Side-chain swaps in an antibody Fv against an IreB family protein

A lone aspartate, set in a loop, is the only acidic residue at this site on the target, an IreB family regulatory phosphoprotein from Eubacteriales. Every structure and outcome here reflects a computed view of the interface, not a laboratory measurement.

Target: MTDAERLRLIYSALQERGYAPINQIVGFLLTGDPTYITNHNGARSLAGRINRSELLSEIVADYIQALVENKD

Starting Fv: VH: EVQLVQSGAEVKKPGESLKISCKASGYTFTDYNIGWVRQMPGKGLEWMGIISPDVSITRYSPSFQGQVTISADKSISTAYLQWSSLKASDTAMYYCARFYKRIVAFDYWGQGTLVTVSS VL: DIQMTQSPSSLSASVGDRVTITCQASQDVDNDLNWYQQKPGKAPKLLIYDADKLQTGVPSRFSGSGSGTDFTLTISSLQPEDIATYYCQQIDGPSPWTFGQGTKVEIK

Predicted starting complex, target first:
């Protein structure tokens, strides 16, 4: 299972519980504290398996690439 | 040996400021979070908030958001709880506790700081 | 906010008795439920984490069970040193980490 697939499941679990998924995922990525992520549907266990450094690098790279491509 | 040693009891008047401390020892301070718990006289435990000292990021219970400030100084392994203007209703025992992320629990607690606010 | 309701609020039991304390969450918290013991005049102490896992150094007469919304702390044979107030706490991620109101245990 890739970290992208883990994030999709984590987002869904947070949304099902009525939490603010982006804010909670950002809190987790910044602190490494898995309690930002609900235990619902095993989402906290999935968060514990994420390589935060690699994922953050991928997110930043994708965001920067989109900025460069959308420049007109 | 893991220890959390809190600052001593305080007697204050309404409107005064206060900053109480929780000094950690026996472990790597930035590897764990520190939470604060209030216990009003004769009452139960209330979670106030938690700080990740490595990055200085806090979460507050909604009941305490804007009422207190939680902070840490990682150079001296110390967490703080502070009020800018105390109220009589702030009279309580305040505990700091270490949060162990692997077991998702507060595994070591300070001895408590009694804060009394009266005119 | 997730409300945690403990039952009973207090109890008296004899040394050697089996004591059961329950905790009910207002919504599903999976296994994110801890139990703490607070002896008179002392700081709380962690007993059980993840609903049923015994903390190091806690006597084996203590056990936890349950998941979802209904949880139980059991003392299989009450001892004099178990006089305390017991609190459950839920730690379901983003919600405030609420405690139950406490259960005071006394020896009769």
């Amino acid at each position: 299972m890739t970290d992208a697939e883990r994030l999709r499941l984590i987002y869904s679990a947070l949304q099902e519980r009525g939490y603010a998924p982006i804010n909670q995922i950002v809190g987790f990525l910044l602190t490494g504290d898995p309690t930002y992520i609900t235990n619902h549907n095993g989402a906290r266990s999935l968060a514990g398996r994420i390589n935060r450094s690699e994922l953050l690098s991928e997110i930043v790279a994708d965001y920067i690439q989109a900025l460069v491509e959308n420049k007109d | 040996e893991v220890q959390l040693v809190q600052s001593g009891a305080e007697v204050k008047k309404p409107g005064e400021s206060l900053k109480i401390s929780c000094k950690a020892s026996g472990y790597t301070f930035t590897d764990y979070n520190i939470g604060w718990v209030r216990q009003m006289p004769g009452k139960g435990l209330e979670w106030m908030g938690i700080i990740s000292p490595d990055v200085s990021i806090t979460r507050y219970s909604p009941s305490f958001q804007g009422q207190v400030t939680i902070s840490a100084d990682k150079s001296i392994s110390t967490a703080y709880l502070q009020w800018s203007s105390l109220k009589a209703s702030d009279t309580a025992m305040y505990y700091c506790a270490r949060f162990y992320k692997r077991i998702v629990a507060f595994d070591y607690w300070g001895q408590g700081t009694l804060v009394t606010v009266s005119s | 906010d997730i409300q945690m309701t403990q039952s009973p609020s207090s109890l008296s039991a004899s040394v050697g008795d089996r004591v059961t304390i329950t905790c009910q969450a207002s919504q599903d918290v999976d296994n994110d439920l801890n139990w703490y013991q607070q002896k008179p005049g002392k700081a709380p102490k962690l007993l059980i984490y993840d609903a049923d896992k015994l903390q190091t150094g806690v006597p084996s007469r203590f056990s936890g069970s349950g998941s979802g919304t209904d949880f139980t702390l059991t003392i299989s044979s009450l001892q004099p040193e178990d006089i305390a107030t017991y609190y459950c706490q839920q730690i379901d991620g983003p919600s405030p980490w609420t405690f139950g109101q406490g259960t005071k245990v006394e020896i009769k």

Binder residues are marked HC (heavy chain) or LC (light chain) and numbered sequentially along each chain. Unmarked residues are the target's. The baseline is the best design so far.

Round 1. Phenylalanine goes in place of HC Arg59, a CDR-H2 residue that salt-bridges Asp33, hydrogen-bonds Thr35 and rests against Tyr36. Introduced into the baseline, the swap produces a large loss in predicted binding. No reliable pose emerges, probably because a nonpolar ring supplies neither charge nor hydrogen bonds.

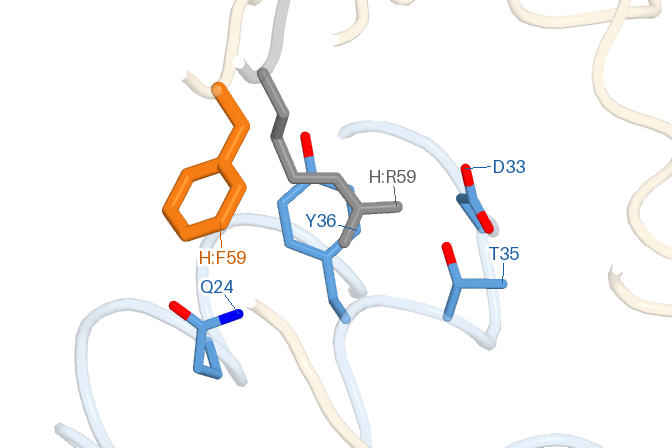
Phenylalanine in place of HC Arg59 near Asp33, Thr35 and Tyr36, with the old side chain gray, the new one orange and target residues blue. Only one of the repeated predictions is pictured each time, with dashes for its possible hydrogen bonds; a bond that most other predictions lack is treated as absent in the text.

Round 2. Valine goes in place of LC Pro94, which lies against Tyr19, Gln24, Tyr36 and Thr38. The variant's predicted affinity is lower than the baseline's. Its placement is uncertain, and a β-branched residue may suit this part of CDR-L3 poorly.

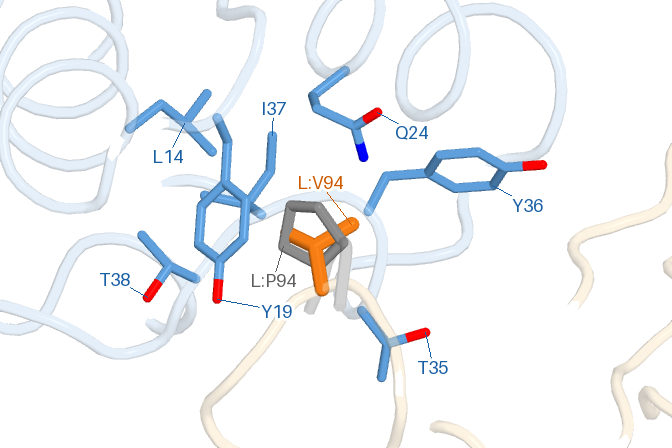
Valine in place of LC Pro94, with Tyr19, Gln24, Tyr36 and Thr38.

Round 3. Phenylalanine in place of HC Asn33, a CDR-H1 hydrogen-bond partner of Asp33, accompanies alanine in place of LC Pro94, beside Tyr19. The result is expected to be a much poorer binder than the baseline. It has no dependable pose, and either swap could be responsible.

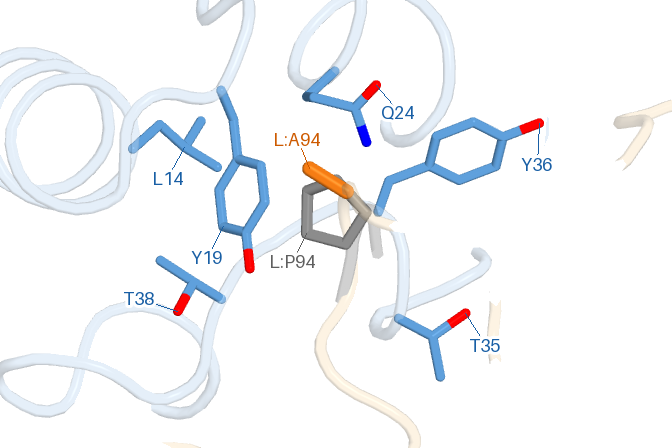
Alanine in place of LC Pro94, with Tyr19, Gln24 and Tyr36.

Round 4. Glutamate goes in place of HC Ile57, which touches Leu30 and Thr31 from CDR-H2. Against the target, the modelled variant performs worse than the baseline. Glutamate keeps only Thr31, and some CDR-L3 packing also lapses. A carboxylate is presumably a poor neighbor for nonpolar Leu30.

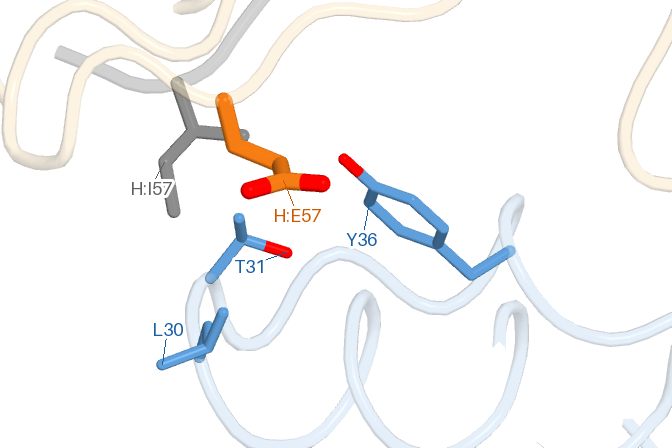
Glutamate in place of HC Ile57, with Leu30 and Thr31.

Round 5. Glycine goes in place of HC Val55, another CDR-H2 contact of Thr31. The swap produces a loss in predicted binding relative to the baseline. No trustworthy pose results, perhaps because glycine removes packing and loosens the loop.

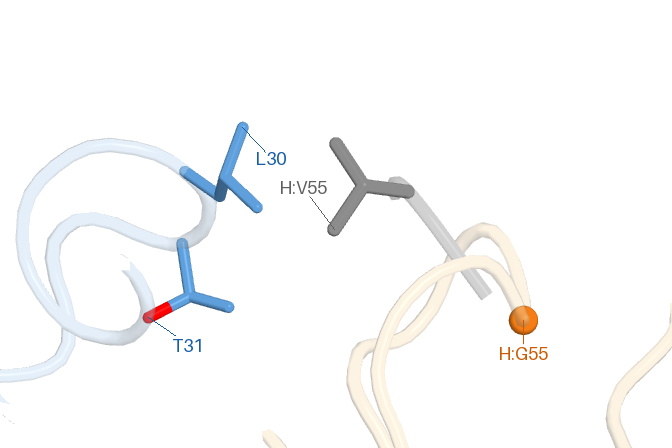
Glycine in place of HC Val55, overlaid on the baseline's pose, with Leu30 and Thr31.

Round 6. CDR-H3 takes isoleucine in place of HC Phe99 and tyrosine in place of HC Lys101. The phenylalanine leans on Thr35, while the lysine hydrogen-bonds the Thr31 backbone and touches Asp33 and Pro34. Computed affinity is about the same, and the baseline stays. Isoleucine makes no lasting contact, tyrosine keeps only Pro34, and LC Ile91 loses its bond to Arg44. The contacts do not explain this tolerance.

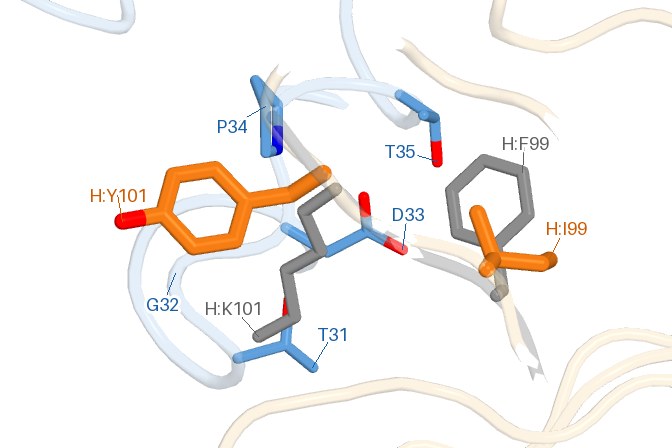
Isoleucine and tyrosine in place of HC Phe99 and HC Lys101, with Thr31, Pro34 and Thr35.

Round 7. Aspartate goes in place of LC Pro94 and leucine in place of LC Ser95, both contacts of Tyr19. The variant is predicted to bind on par with the baseline and is not kept. Aspartate touches only Tyr19, and leucine has no stable partner. New hydrogen bonds may compensate, linking HC Arg59 to Tyr36 and the CDR-L3 backbone to Tyr19 and Gln24.

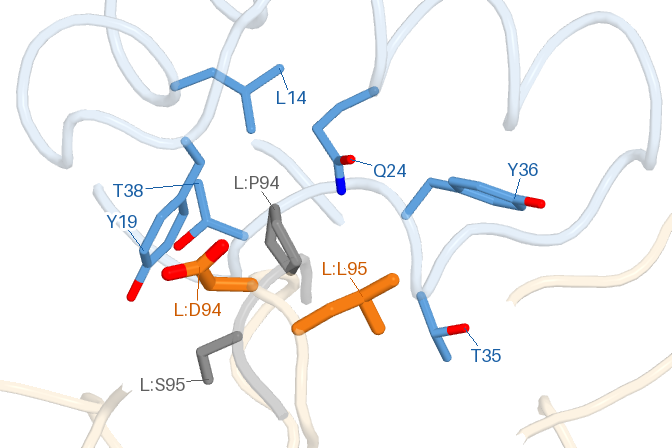
Aspartate and leucine in place of LC Pro94 and LC Ser95, with Tyr19, Gln24 and Tyr36.

Round 8. Arginine goes in place of LC Asp92, which salt-bridges Arg17 and hydrogen-bonds Tyr19 and Thr38 from CDR-L3. The modelled variant performs far worse than the baseline. It finds no convincing pose, plausibly because Arg17 and Arg44 repel the reversed charge.

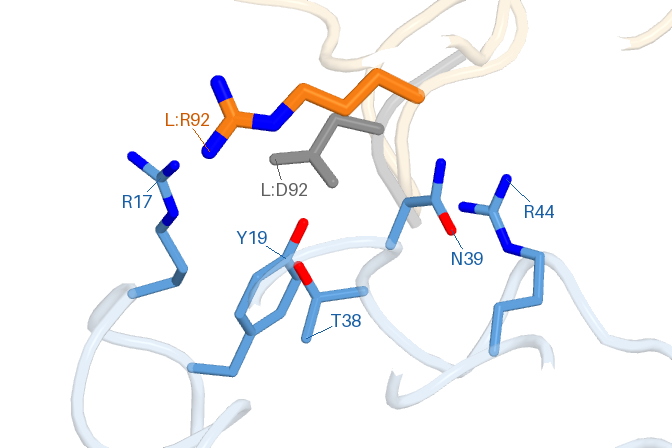
Arginine in place of LC Asp92, with Arg17, Tyr19, Thr38 and Arg44.

Round 9. Glutamate goes in place of LC Asp32, a CDR-L1 residue that hydrogen-bonds Asn39 and pairs with Arg44. The swap produces essentially no change in predicted binding, so the baseline stands. The longer acid keeps the salt bridge, and LC Asn31 takes over the Asn39 hydrogen bond, which may explain the even result.

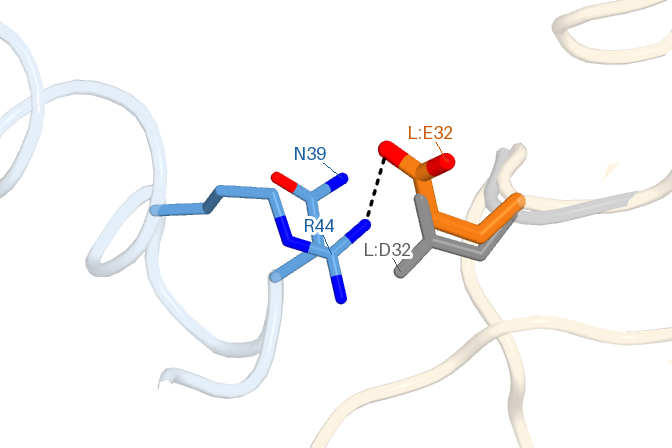
Glutamate in place of LC Asp32, with Asn39 and Arg44.

Round 10. Methionine in place of HC Arg59, the partner of Asp33, accompanies glutamate in place of LC Asp30, which contacts Arg17, Asn39 and His40. This is expected to be a far poorer binder than the baseline. The pose is unresolved. Losing the arginine's charge is a plausible cause, as in round 1, but the swaps are not separated.

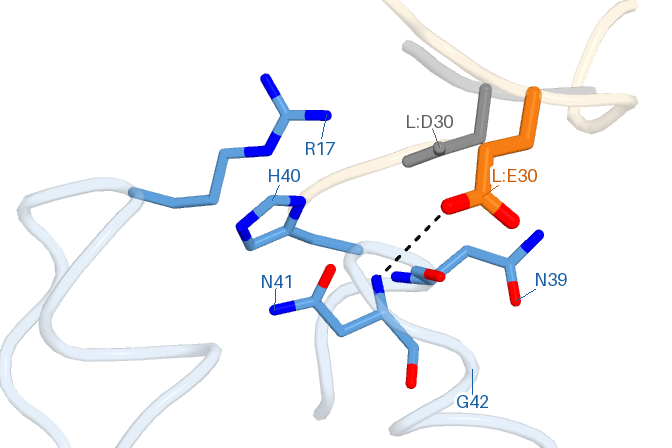
Glutamate in place of LC Asp30, with Arg17, Asn39 and His40.

Round 11. Leucine goes in place of LC Ile91, whose backbone hydrogen-bonds Arg44. Predicted affinity roughly matches that of the baseline, which is retained. Leucine only grazes Arg44, and HC Arg59 loses its Asp33 salt bridge and a Thr35 hydrogen bond. Why these losses cost so little is unclear.

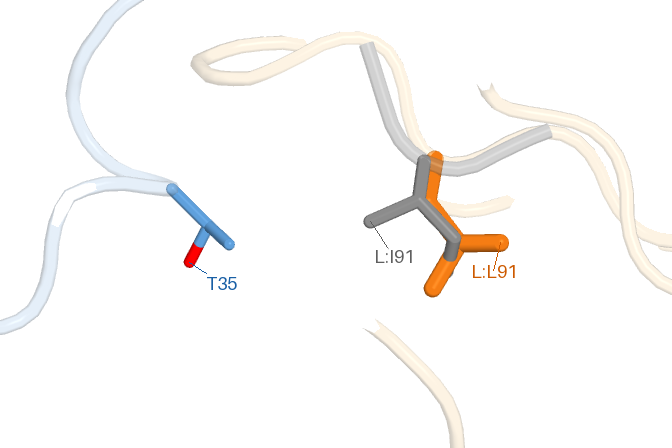
Leucine in place of LC Ile91, with Thr35.

Round 12. CDR-L1 takes tyrosine in place of LC Asp30 and glutamate in place of LC Asp32. The old acids pair with Arg17 and Arg44 respectively, and both touch Asn39. The modelled variant performs better and becomes the baseline. Tyrosine hydrogen-bonds Arg17 and His40 and lies against Asn39 and His40, while glutamate holds Asn39 and Arg44. Some contacts lapse, including that of HC Val55 with Thr31. Since glutamate alone is neutral, the ring's added packing probably drives the gain, though it may need the longer acid alongside.

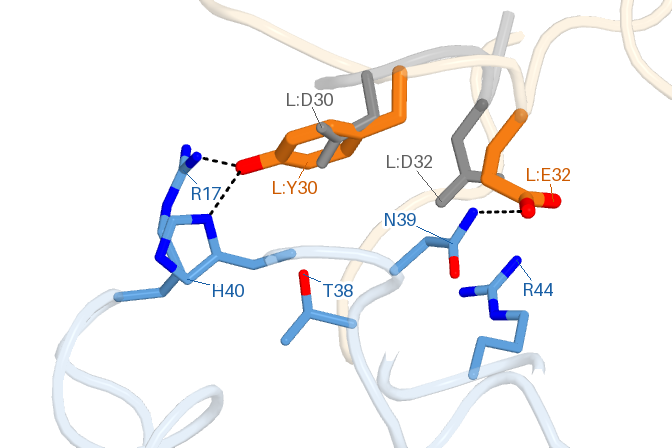
Tyrosine and glutamate in place of LC Asp30 and LC Asp32, with Arg17, Asn39, His40 and Arg44.

Round 13. Histidine goes in place of LC Asp92, now hydrogen-bonded to Thr38 and the Asn39 backbone, and serine in place of LC Pro94, now against Tyr19 and Gln24. Introduced into the baseline, the pair produces a large loss in predicted binding. No reliable pose remains. Removal of the acid may matter, as in round 8, but serine could contribute.

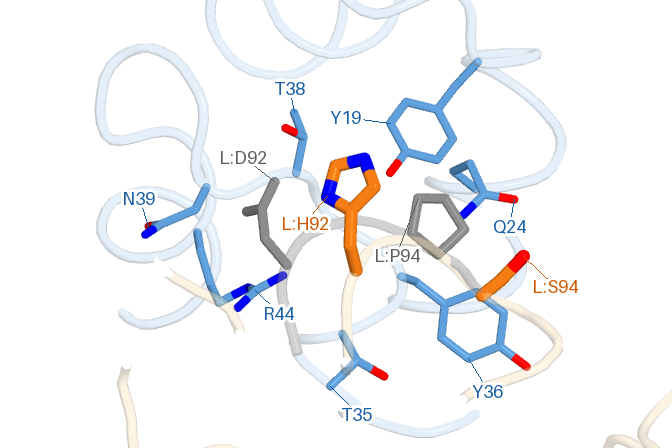
Histidine and serine in place of LC Asp92 and LC Pro94, with Tyr19, Gln24, Thr38 and Asn39.

Round 14. Tyrosine in place of HC Asn33, which hydrogen-bonds Asp33, accompanies glycine in place of LC Glu32, which engages Asn39 and Arg44. Computed affinity is far lower than the baseline's. The binder's position is uncertain. Crowding near Asp33, the missing salt bridge or both could be the cause.

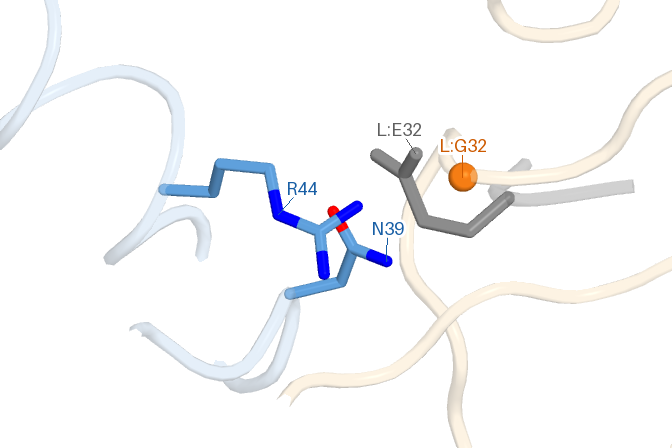
Glycine in place of LC Glu32, with Asn39 and Arg44.

Round 15. Lysine goes in place of LC Tyr30, which contacts Arg17, Asn39 and His40. The result is predicted to be a much poorer binder than the baseline. Lysine keeps only Asn39 and several other contacts shift or lapse, suggesting that a flexible cation near Arg17 cannot stand in for the ring.

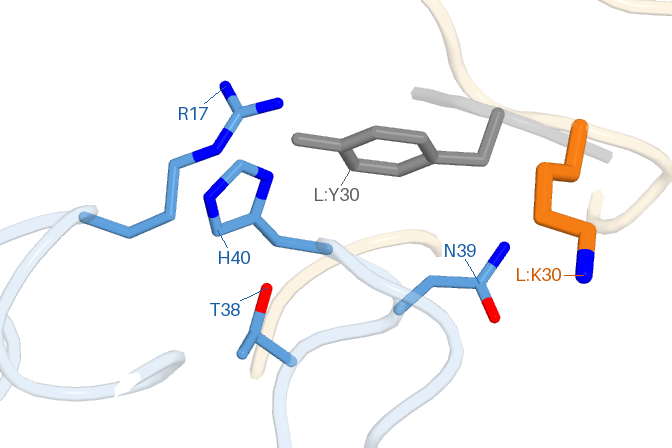
Lysine in place of LC Tyr30, with Arg17, Asn39 and His40.

Round 16. Aspartate goes in place of LC Gly93, a CDR-L3 residue that merely brushes Tyr19, Thr35, Thr38 and Arg44. The modelled variant performs better than the baseline and replaces it. The aspartate hydrogen-bonds Tyr19, and the LC Asp92 backbone gains a bond to Arg44. These additions apparently outweigh the lost contact between LC Pro94 and Gln24.

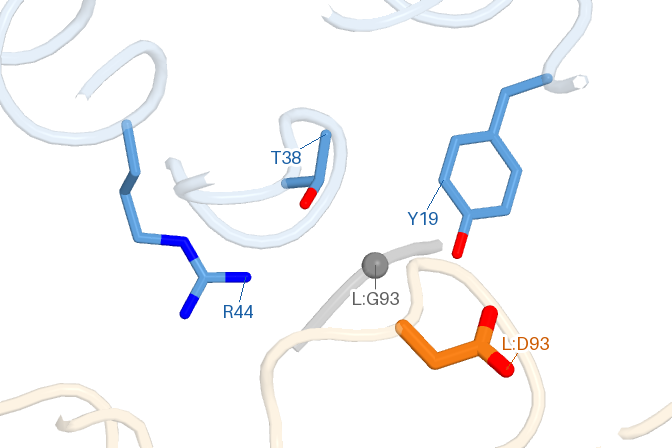
Aspartate in place of LC Gly93, with Tyr19, Thr38 and Arg44.

The best design carries LC Tyr30, LC Glu32 and LC Asp93. It is predicted to bind far better than the starting Fv, and its interface is modelled with moderate confidence.

Final Fv: VH: EVQLVQSGAEVKKPGESLKISCKASGYTFTDYNIGWVRQMPGKGLEWMGIISPDVSITRYSPSFQGQVTISADKSISTAYLQWSSLKASDTAMYYCARFYKRIVAFDYWGQGTLVTVSS VL: DIQMTQSPSSLSASVGDRVTITCQASQDVYNELNWYQQKPGKAPKLLIYDADKLQTGVPSRFSGSGSGTDFTLTISSLQPEDIATYYCQQIDDPSPWTFGQGTKVEIK

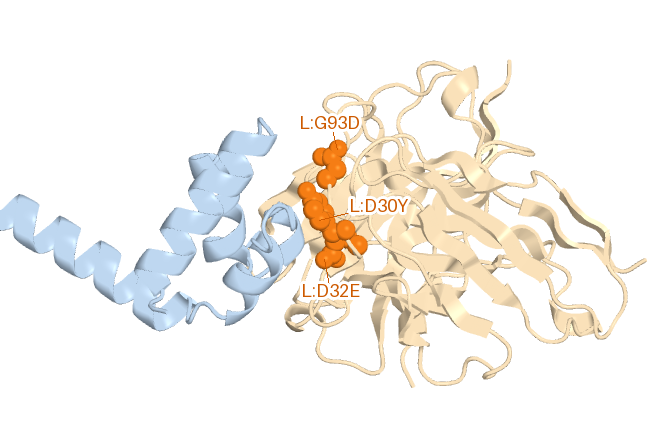
The final complex, with the target pale blue, the binder pale orange and the changed side chains as orange spheres.

The predictions favor a light chain that meets the basic, polar surface around Arg17, Asn39 and Arg44 with acids and a hydrogen-bonding ring. That means tyrosine at LC 30, an acid at LC 32 for Arg44, aspartate at LC 92 for Thr38 and aspartate at LC 93 for Tyr19. On the heavy chain they favor arginine at HC 59 opposite Asp33, and nonpolar side chains at HC 55 and HC 57 near Leu30 and Thr31.

They disfavor positive charge at LC 30 or LC 92, valine at LC 94, glycine at HC 55, an acid at HC 57 and a nonpolar residue at HC 59. Aromatic rings at HC 33 and glycine at LC 32 also look unfavorable, although that evidence comes only from paired swaps.